Substitutions in a minibinder against a bacterial phosphoribosyltransferase

The starting design is a 75-residue minibinder that pairs its first strand with a strand of the target, a bacterial phosphoribosyltransferase, and rests its helix against a neighbouring loop and helix. All structures and binding effects here are computed, not measured.

Target: MPAPAIPHRFPDRRAAGRALAWALSHYADRPNLQVLALPRGGVPVAYEVAQALAAPLDVLLVRKLGVPGQVELAMGAIAEQGARVLNDDIIAELGIPSRVIDEITELEQAEIARRARAYRGQRPPPELRDKTVIIVDDGLATGATMHAAVNCVRLQQPRWITVAVPVA

Starting binder: EPYRRWREDERIDIVIAASRGKARRRDKAEKELRELLELLADYADLNPAERERLLREFLKFAEKGKPVRIRVPIR

The predicted pose of the binder on its target:
Amino acid sequence: MPAPAIPHRFPDRRAAGRALAWALSHYADRPNLQVLALPRGGVPVAYEVAQALAAPLDVLLVRKLGVPGQVELAMGAIAEQGARVLNDDIIAELGIPSRVIDEITELEQAEIARRARAYRGQRPPPELRDKTVIIVDDGLATGATMHAAVNCVRLQQPRWITVAVPVA
Amino acid sequence: EPYRRWREDERIDIVIAASRGKARRRDKAEKELRELLELLADYADLNPAERERLLREFLKFAEKGKPVRIRVPIR
């Protein structure tokens, strides 16, 4: 089946993306750029950024690791290529066994793999080491997803991370 | 430092493109930016006074539709 229809507000996201691309224009001469979109809403924004900077675009697939029984509370996050960050304070406070953390990690890794195939098919994820990475979302809502994304990207040792969002 | 790839002076940039908007939209954006800065402060050198200064700068520049660029040092 083809990809689902995009909501009518995506043209507003592209206009927001063009404004964000203007704000990022000083990156145009930087070598080794990589633009990463936080799906789904960040994709049209990041497309405009990547096009304006003549930079490769990919998705950043991040999943939060939820505390069992407390859906809003995250004990960590994972991304592709084995990236995992844990919140040691929450884990210690709640006494979460490492076996439970590993089980939840495996479930979320399987979901990341399914999403990676949907977005990229057989293409490998981008190499982030030593890159200038620009992580793009469509707004500041929650911030927790962006924080998790930054933590996971840091593990891949980029040269530089820029968090880029439009705000209405 | 043994084999860290990030240097101590490396930073995270936050770049925000704001539309010219009504005050109530700015109140929501201010709250959300405050939350992001608090989450990032755990590995950055941002005390509460610096966060407040950056928030005021955001409001000033966003009112005029100008980009806000925030650099968050990494510890």
């Amino acid at each position: 089946m083809p990809a689902p229809a995009i909501p009518h507000r995506f043209p507003d996201r592209r206009a927001a993306g063009r404004a964000l691309a203007w704000a990022l224009s000083h990156y145009a001469d930087r070598p080794n750029l990589q633009v990463l979109a936080l799906p789904r809403g960040g994709v049209p924004v990041a497309y405009e950024v990547a096009q304006a900077l003549a930079a490769p675009l990919d998705v950043l697939l991040v999943r939060k690791l939820g505390v069992p029984g407390q859906v809003e509370l995250a004990m960590g996050a994972i991304a592709e290529q084995g990236a995992r960050v844990l919140n040691d304070d929450i884990i210690a406070e709640l006494g979460i066994p490492s076996r439970v953390i590993d089980e939840i990690t495996e479930l979320e890794q399987a979901e990341i793999a399914r999403r990676a195939r949907a977005y990229r098919g057989q293409r490998p994820p981008p190499e982030l080491r030593d890159k200038t990475v620009i992580i793009v979302d469509d707004g500041l809502a929650t911030g927790a997803t962006m924080h998790a994304a930054v933590n996971c990207v840091r593990l891949q040792q980029p040269r530089w991370i820029t968090v880029a969002v439009p705000v209405a | 430092e043994p084999y860290r790839r990030w240097r101590e002076d490396e930073r995270i940039d936050i770049v925000i493109a704001a539309s010219r908007g009504k005050a109530r939209r700015r109140d929501k954006a201010e709250k959300e930016l405050r939350e992001l800065l608090e989450l990032l402060a755990d590995y950055a050198d941002l005390n509460p006074a610096e966060r407040e200064r950056l928030l005021r700068e955001f409001l000033k520049f966003a009112e005029k539709g100008k980009p806000v660029r925030i650099r968050v040092p990494i510890r």

Binder Asp13, Val15, Ala17 and Ser19 form backbone hydrogen bonds along target Ile161 to Val167. Each variant is compared with its parent, the best design so far.

1. Q: What does I16V/L40D do, where strand Ile16 packs against target Val167 and helix Leu40 grazes target His147? A: Predicted binding is weaker, and the parent stays. No reliable pose emerges, but a charge replacing leucine may disturb helix packing.

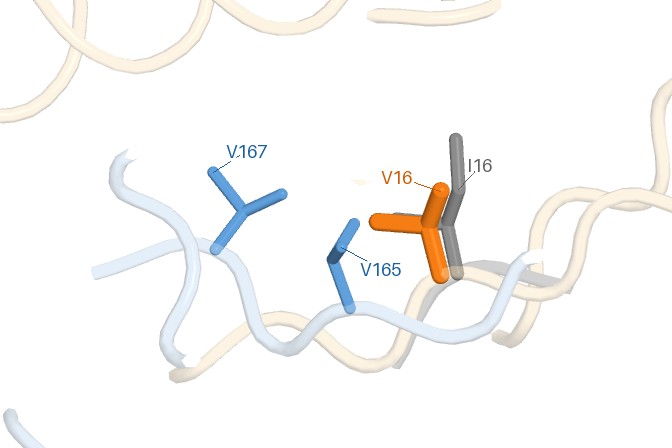
I16V beside target Val165 and Val167, with the old side chain gray, the new orange and target residues blue. The close-ups each come from a single predicted structure, whose polar contacts are dashed; some don't hold up in repeat predictions, and the text doesn't count them.

2. Q: What about E10R/D13E, where loop Glu10 brushes target Pro158 and Arg159, and strand Asp13 hydrogen-bonds to target Tyr27 and Trp160? A: Predicted binding is stronger, and both carry forward. Glu13 bonds to target His26 and Tyr27, perhaps through its longer reach, while Arg10 finds no steady partner.

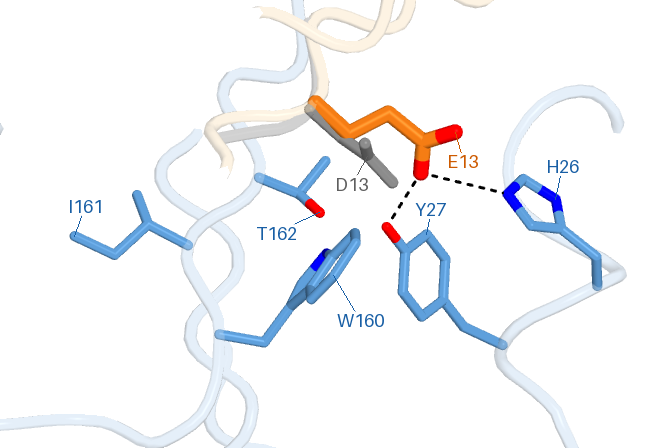
D13E with target His26, Tyr27 and Trp160.

3. Q: How does Y3F/E35G/Y43N fare, when only helix Tyr43 has steady contacts, with target His147, Val150, Asn151 and Arg154? A: A predicted gain makes this the parent. Asn43 hydrogen-bonds to target His147, Gly35 grazes target Thr142, and Phe3 stays free. Smaller side chains may let the helix settle closer.

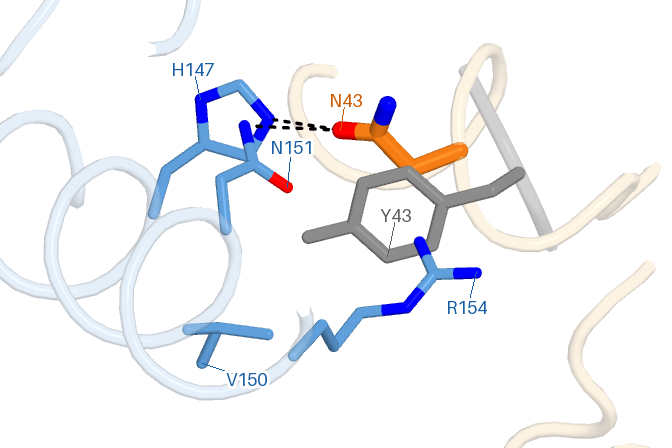
Y43N with target His147, Asn151 and Arg154.

4. Q: What follows R11Y/V15L/L39I, where strand Arg11 touches target Trp160, strand Val15 target Ala23, Leu24 and Thr162, and helix Leu39 target Gly143, Ala144 and His147? A: The predicted loss is large, and the parent remains. The binder shifts, putting Tyr11 on target Phe10 and Leu15 on target Val43, Pro44 and Tyr47, with Ile39 disengaged. Leucine may overfill valine's site.

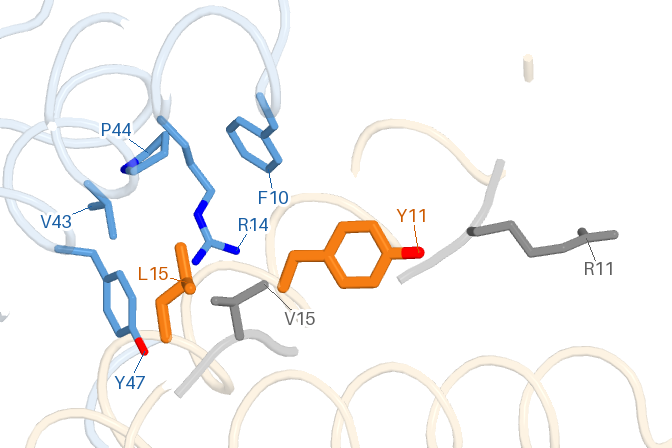
V15L and R11Y near target Phe10, Val43 and Tyr47, with the old binder overlaid on the new pose.

5. Q: And I16V/I74L, with Ile16 on target Val167 and loop Ile74 just reaching target Arg154? A: Predicted binding is reduced, so neither is kept. Val16 retains its contact and Leu74 packs against target Arg154. Binder Arg25 nears target Arg9, a possible repulsion, but the contacts give no clear explanation.

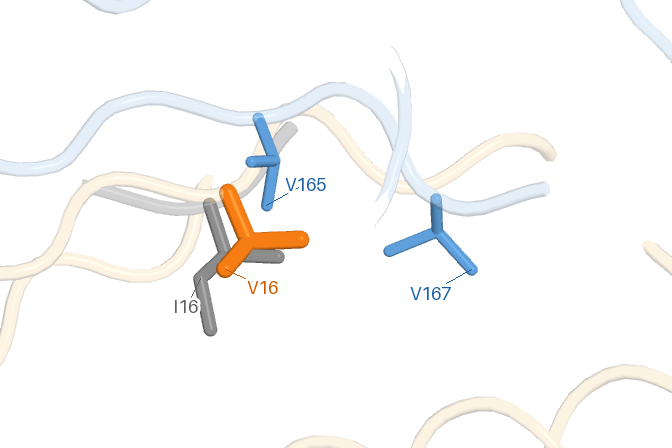
I16V with target Val165 and Val167.

6. Q: What happens with I12L/I16V, where these strand isoleucines touch target Val150 and Val167, respectively? A: The variant is dropped after a predicted loss. Val16 holds its contact, while Leu12 moves to target Ile161. Losing a strand-favoring beta-branched residue at 12 may contribute.

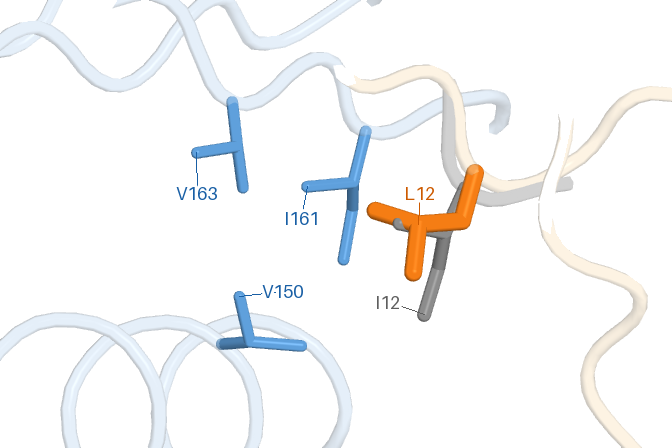
I12L with target Val150 and Ile161.

7. Q: What comes of E13D/N43Q, when Glu13 bonds to target His26 and Tyr27, and Asn43 to target His147? A: Predicted binding is much weaker, and the parent stands. Asp13 bonds to target Tyr27 and Trp160, and Gln43 to target Asn151 and Arg154. Both give up histidine partners, suggesting that length matters even when the chemistry is conserved.

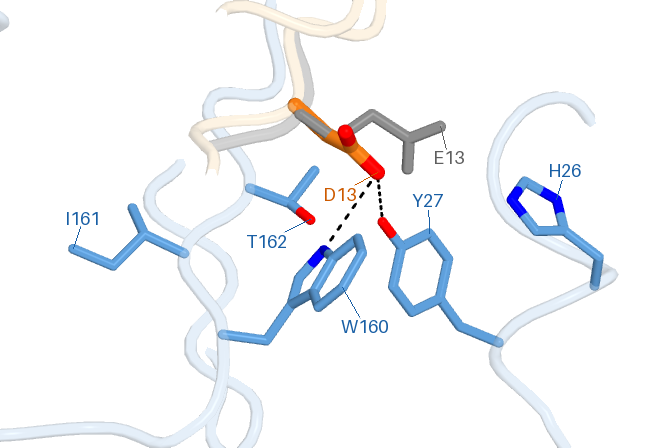
E13D with target His26, Tyr27 and Trp160.

8. Q: How about R10K/L33I/L39F, where Arg10 skims target Pro158, helix Leu33 skims target Leu140, and Leu39 lies on target Gly143, Ala144 and His147? A: A large predicted loss leaves the parent in place. Phe39 keeps those contacts, Ile33 disengages and Lys10 approaches target Arg154. Repulsion may contribute, as may binder Leu36 leaving target Gly143 and Met146.

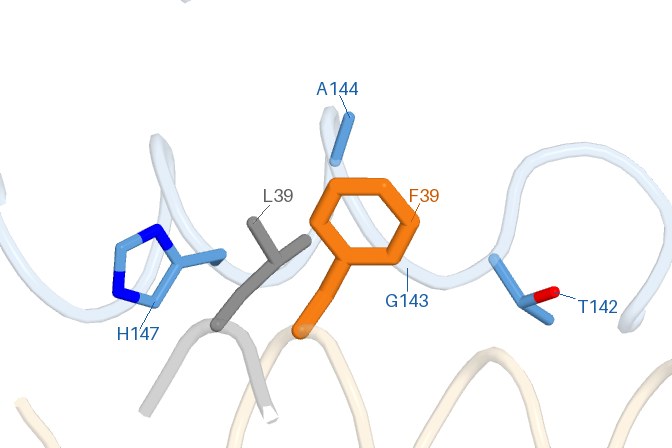
L39F with target Gly143, Ala144 and His147.

9. Q: What does L40A/R69M do, where Leu40 touches target His147, and second-strand Arg69 touches target His26 and bonds to target Ala23's backbone? A: Predicted binding is sharply reduced, and both are discarded. The pose is uncertain, but methionine cannot donate arginine's hydrogen bond, and alanine probably weakens helix packing.

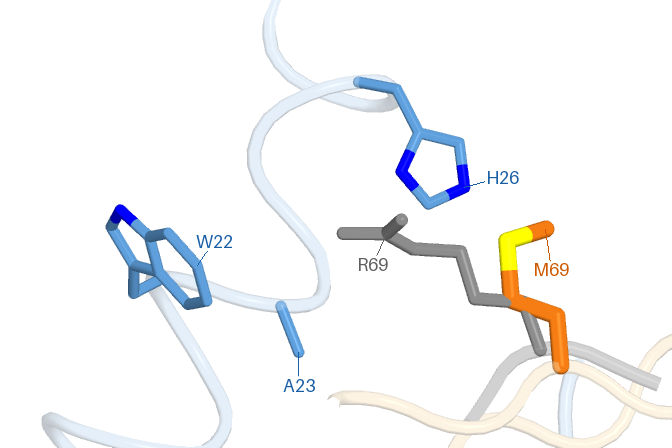
R69M with target Ala23 and His26.

10. Q: And D9K/E32L, with loop Asp9 grazing target Arg159 and Trp160, and helix Glu32 against target Ala141? A: The parent survives, as predicted binding is weaker. Lys9 has no stable contact, and Leu32 reaches target Val165. Binder Leu36 loses target Leu140 and His147, so the new packing may come at a neighbour's expense.

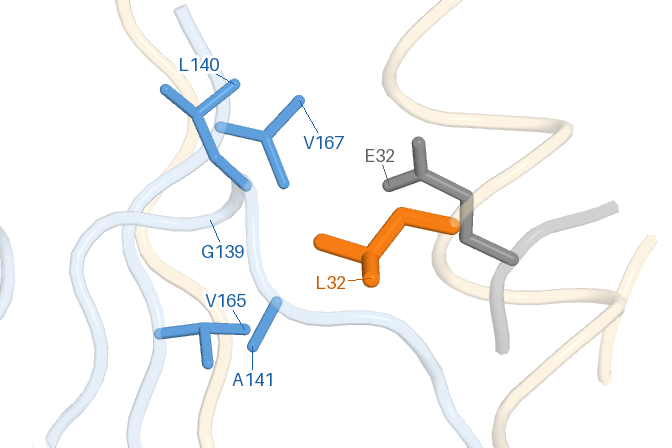
E32L with target Leu140, Ala141 and Val165.

11. Q: How does L40A/R69S fare, again replacing Leu40 at target His147 and Arg69 at target Ala23 and His26? A: It brings a large predicted loss and is set aside. No dependable pose is found. Serine may be too short to replace arginine, though the shared L40A could also explain this variant and variant 9.

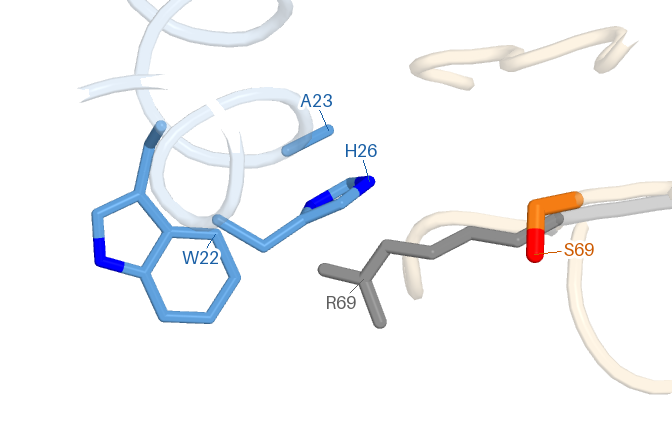
R69S with target Ala23 and His26.

12. Q: What follows I16V/L39I, with Ile16 on target Val167 and Leu39 on target Gly143, Ala144 and His147? A: Predicted binding is improved, giving a new parent. Val16 keeps its contact, while Ile39 meets target Met146, His147 and Val150, plausibly a better hydrophobic fit. Both substitutions appeared in earlier losing variants, so their companions evidently matter.

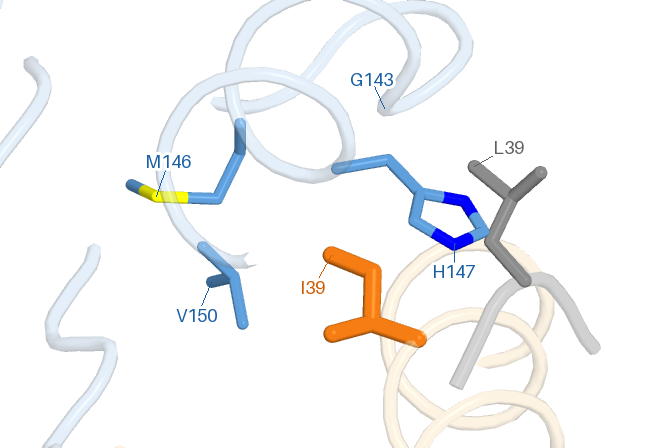
L39I near target Met146, His147 and Val150, with the old binder overlaid on the new pose.

13. Q: What about I12Y/I14Y/R69F, where Ile12 brushes target Val150 and Ile161, strand Ile14 touches target Val163, and Arg69 bonds to target Ala23? A: Predicted binding is far weaker, and none is kept. The binder cannot be placed reliably. Tyrosines may crowd the paired strands, and phenylalanine offers no side-chain hydrogen bond.

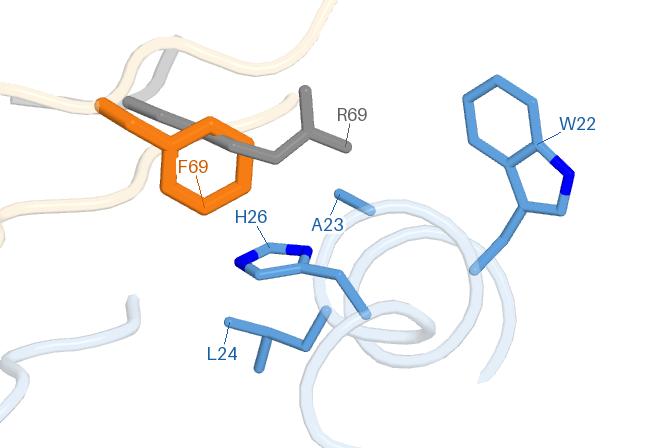
R69F with target Ala23, Leu24 and His26.

14. Q: What happens with I39M/R69K, when Ile39 lies on target Met146, His147 and Val150, and Arg69 bonds to target Ala23? A: The parent stays after a large predicted loss. Lys69 preserves the bond, but Met39 trades target Met146 and Val150 for Ala144. That exchange may be costly, as may the broken backbone bond between binder Arg11 and target Ile161.

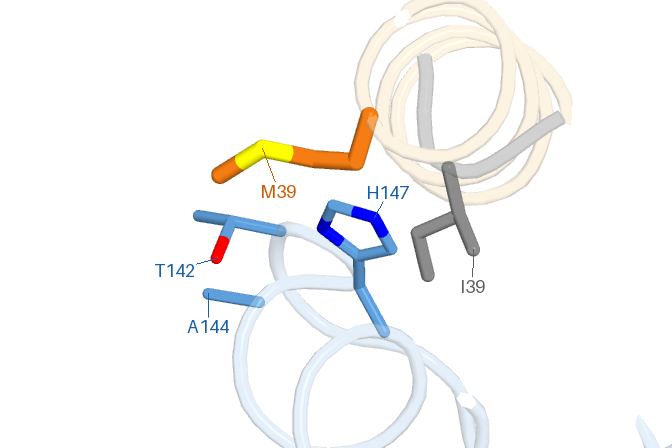
I39M near target Ala144 and His147, with the old binder overlaid on the new pose.

15. Q: And R11L/L36I, where Arg11 touches target Trp160 and pairs with target Ile161, and helix Leu36 touches target Leu140? A: Predicted binding is greatly reduced, so both are dropped. Leu11 keeps the tryptophan contact without the backbone pairing, and Ile36 loses its hold. Strand and helix both appear to loosen.

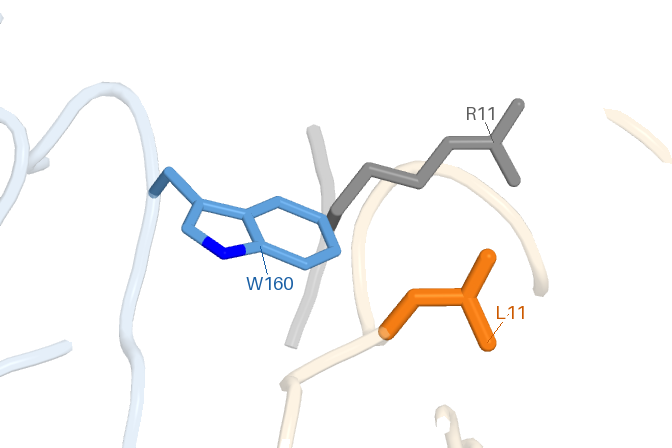
R11L with target Trp160.

16. Q: What comes of E8R/R69A, with loop Glu8 skimming target Trp160 and Arg69 bonded to target Ala23? A: A large predicted loss rules it out. Neither new residue holds a target contact. Removing arginine's hydrogen bond and packing seems the likelier cause, though it is not isolated.

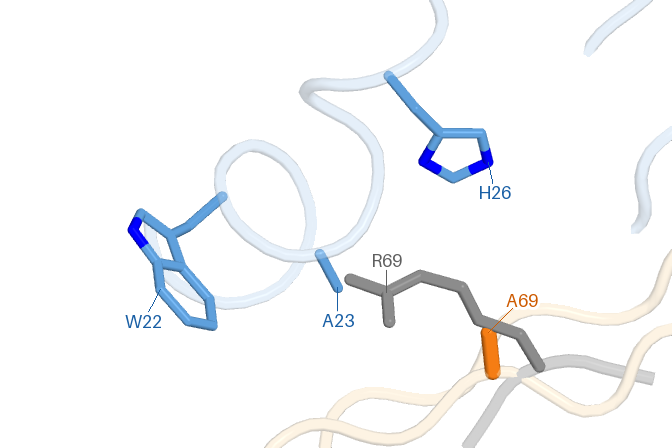
R69A with target Ala23 and His26.

17. Q: How does A29I/R71S fare, where helix Ala29 grazes target Val167, and second-strand Arg71 touches target Trp160 near target Arg30? A: Predicted binding is stronger, and both join the parent. Ile29 packs against target Val167 and Ala168, while Ser71 only brushes target Trp160. Added hydrophobic contact, relief of charge repulsion or both could be responsible.

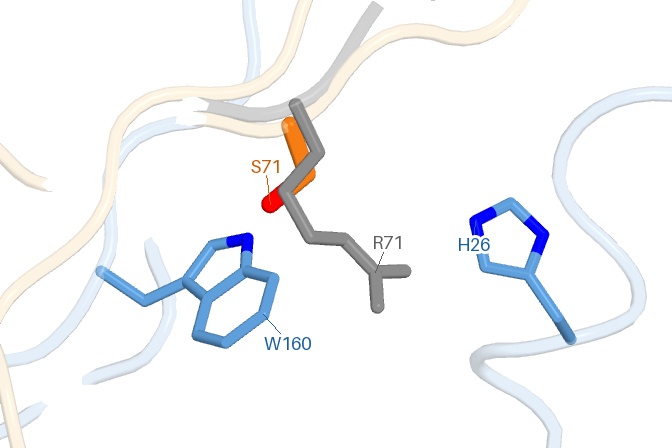
R71S with target His26 and Trp160.

18. Q: What does R11Y/A18P do, where Arg11 engages target Trp160 and Ile161, and strand Ala18 lightly touches target Ile6, Phe10 and Val167? A: Predicted binding is reduced, and the parent is retained. Tyr11 adds a backbone bond to target Arg159, and Pro18 grazes target Ala19 and Val167, but binder Arg69 leaves target Ala23. Proline may distort the strand's end.

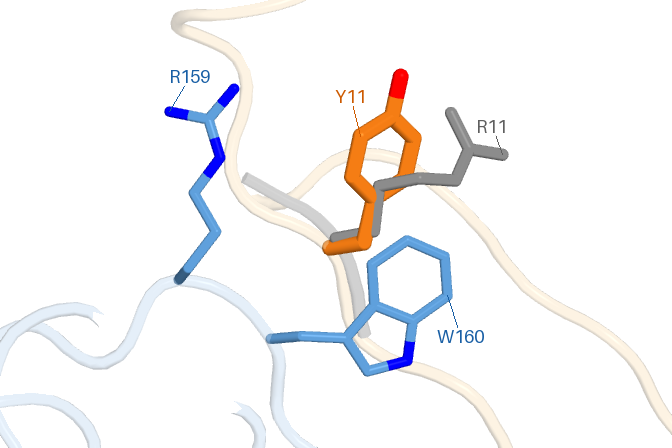
R11Y with target Arg159 and Trp160.

The best design is variant 17, carrying Y3F/E10R/D13E/I16V/A29I/E35G/L39I/Y43N/R71S. Its predicted binding is much stronger than the starting design's, and its interface is modelled with confidence.

Final binder: EPFRRWREDRRIEIVVAASRGKARRRDKIEKELRGLLEILADNADLNPAERERLLREFLKFAEKGKPVRISVPIR

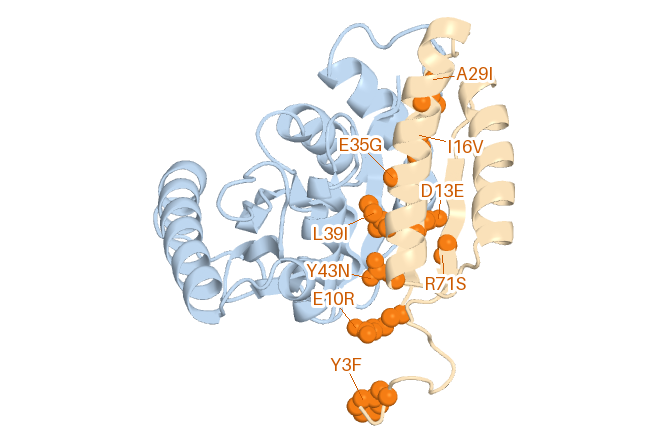
The final complex, with the target pale blue, the binder pale orange and side chains that differ from the start as orange spheres.

The predictions favor a binder strand paired along target Ile161 to Val167, with compact hydrophobic residues at binder positions 12 and 14 to 17, Arg11 against target Trp160, and Glu13 reaching target His26 and Tyr27. On the binder helix, they favor aliphatic Ile29, Leu36 and Ile39 against target Val167, Leu140 and Met146, respectively, with Leu40 retained and a small polar Asn43. On the second strand, they favor Arg69 bonding to target Ala23's backbone and an uncharged residue at 71.

They disfavor bulky residues or proline in the paired strand, phenylalanine or methionine at binder position 39, and every tested replacement of binder Leu40 or Arg69. Because substitutions always come in groups, each single-position preference remains an inference.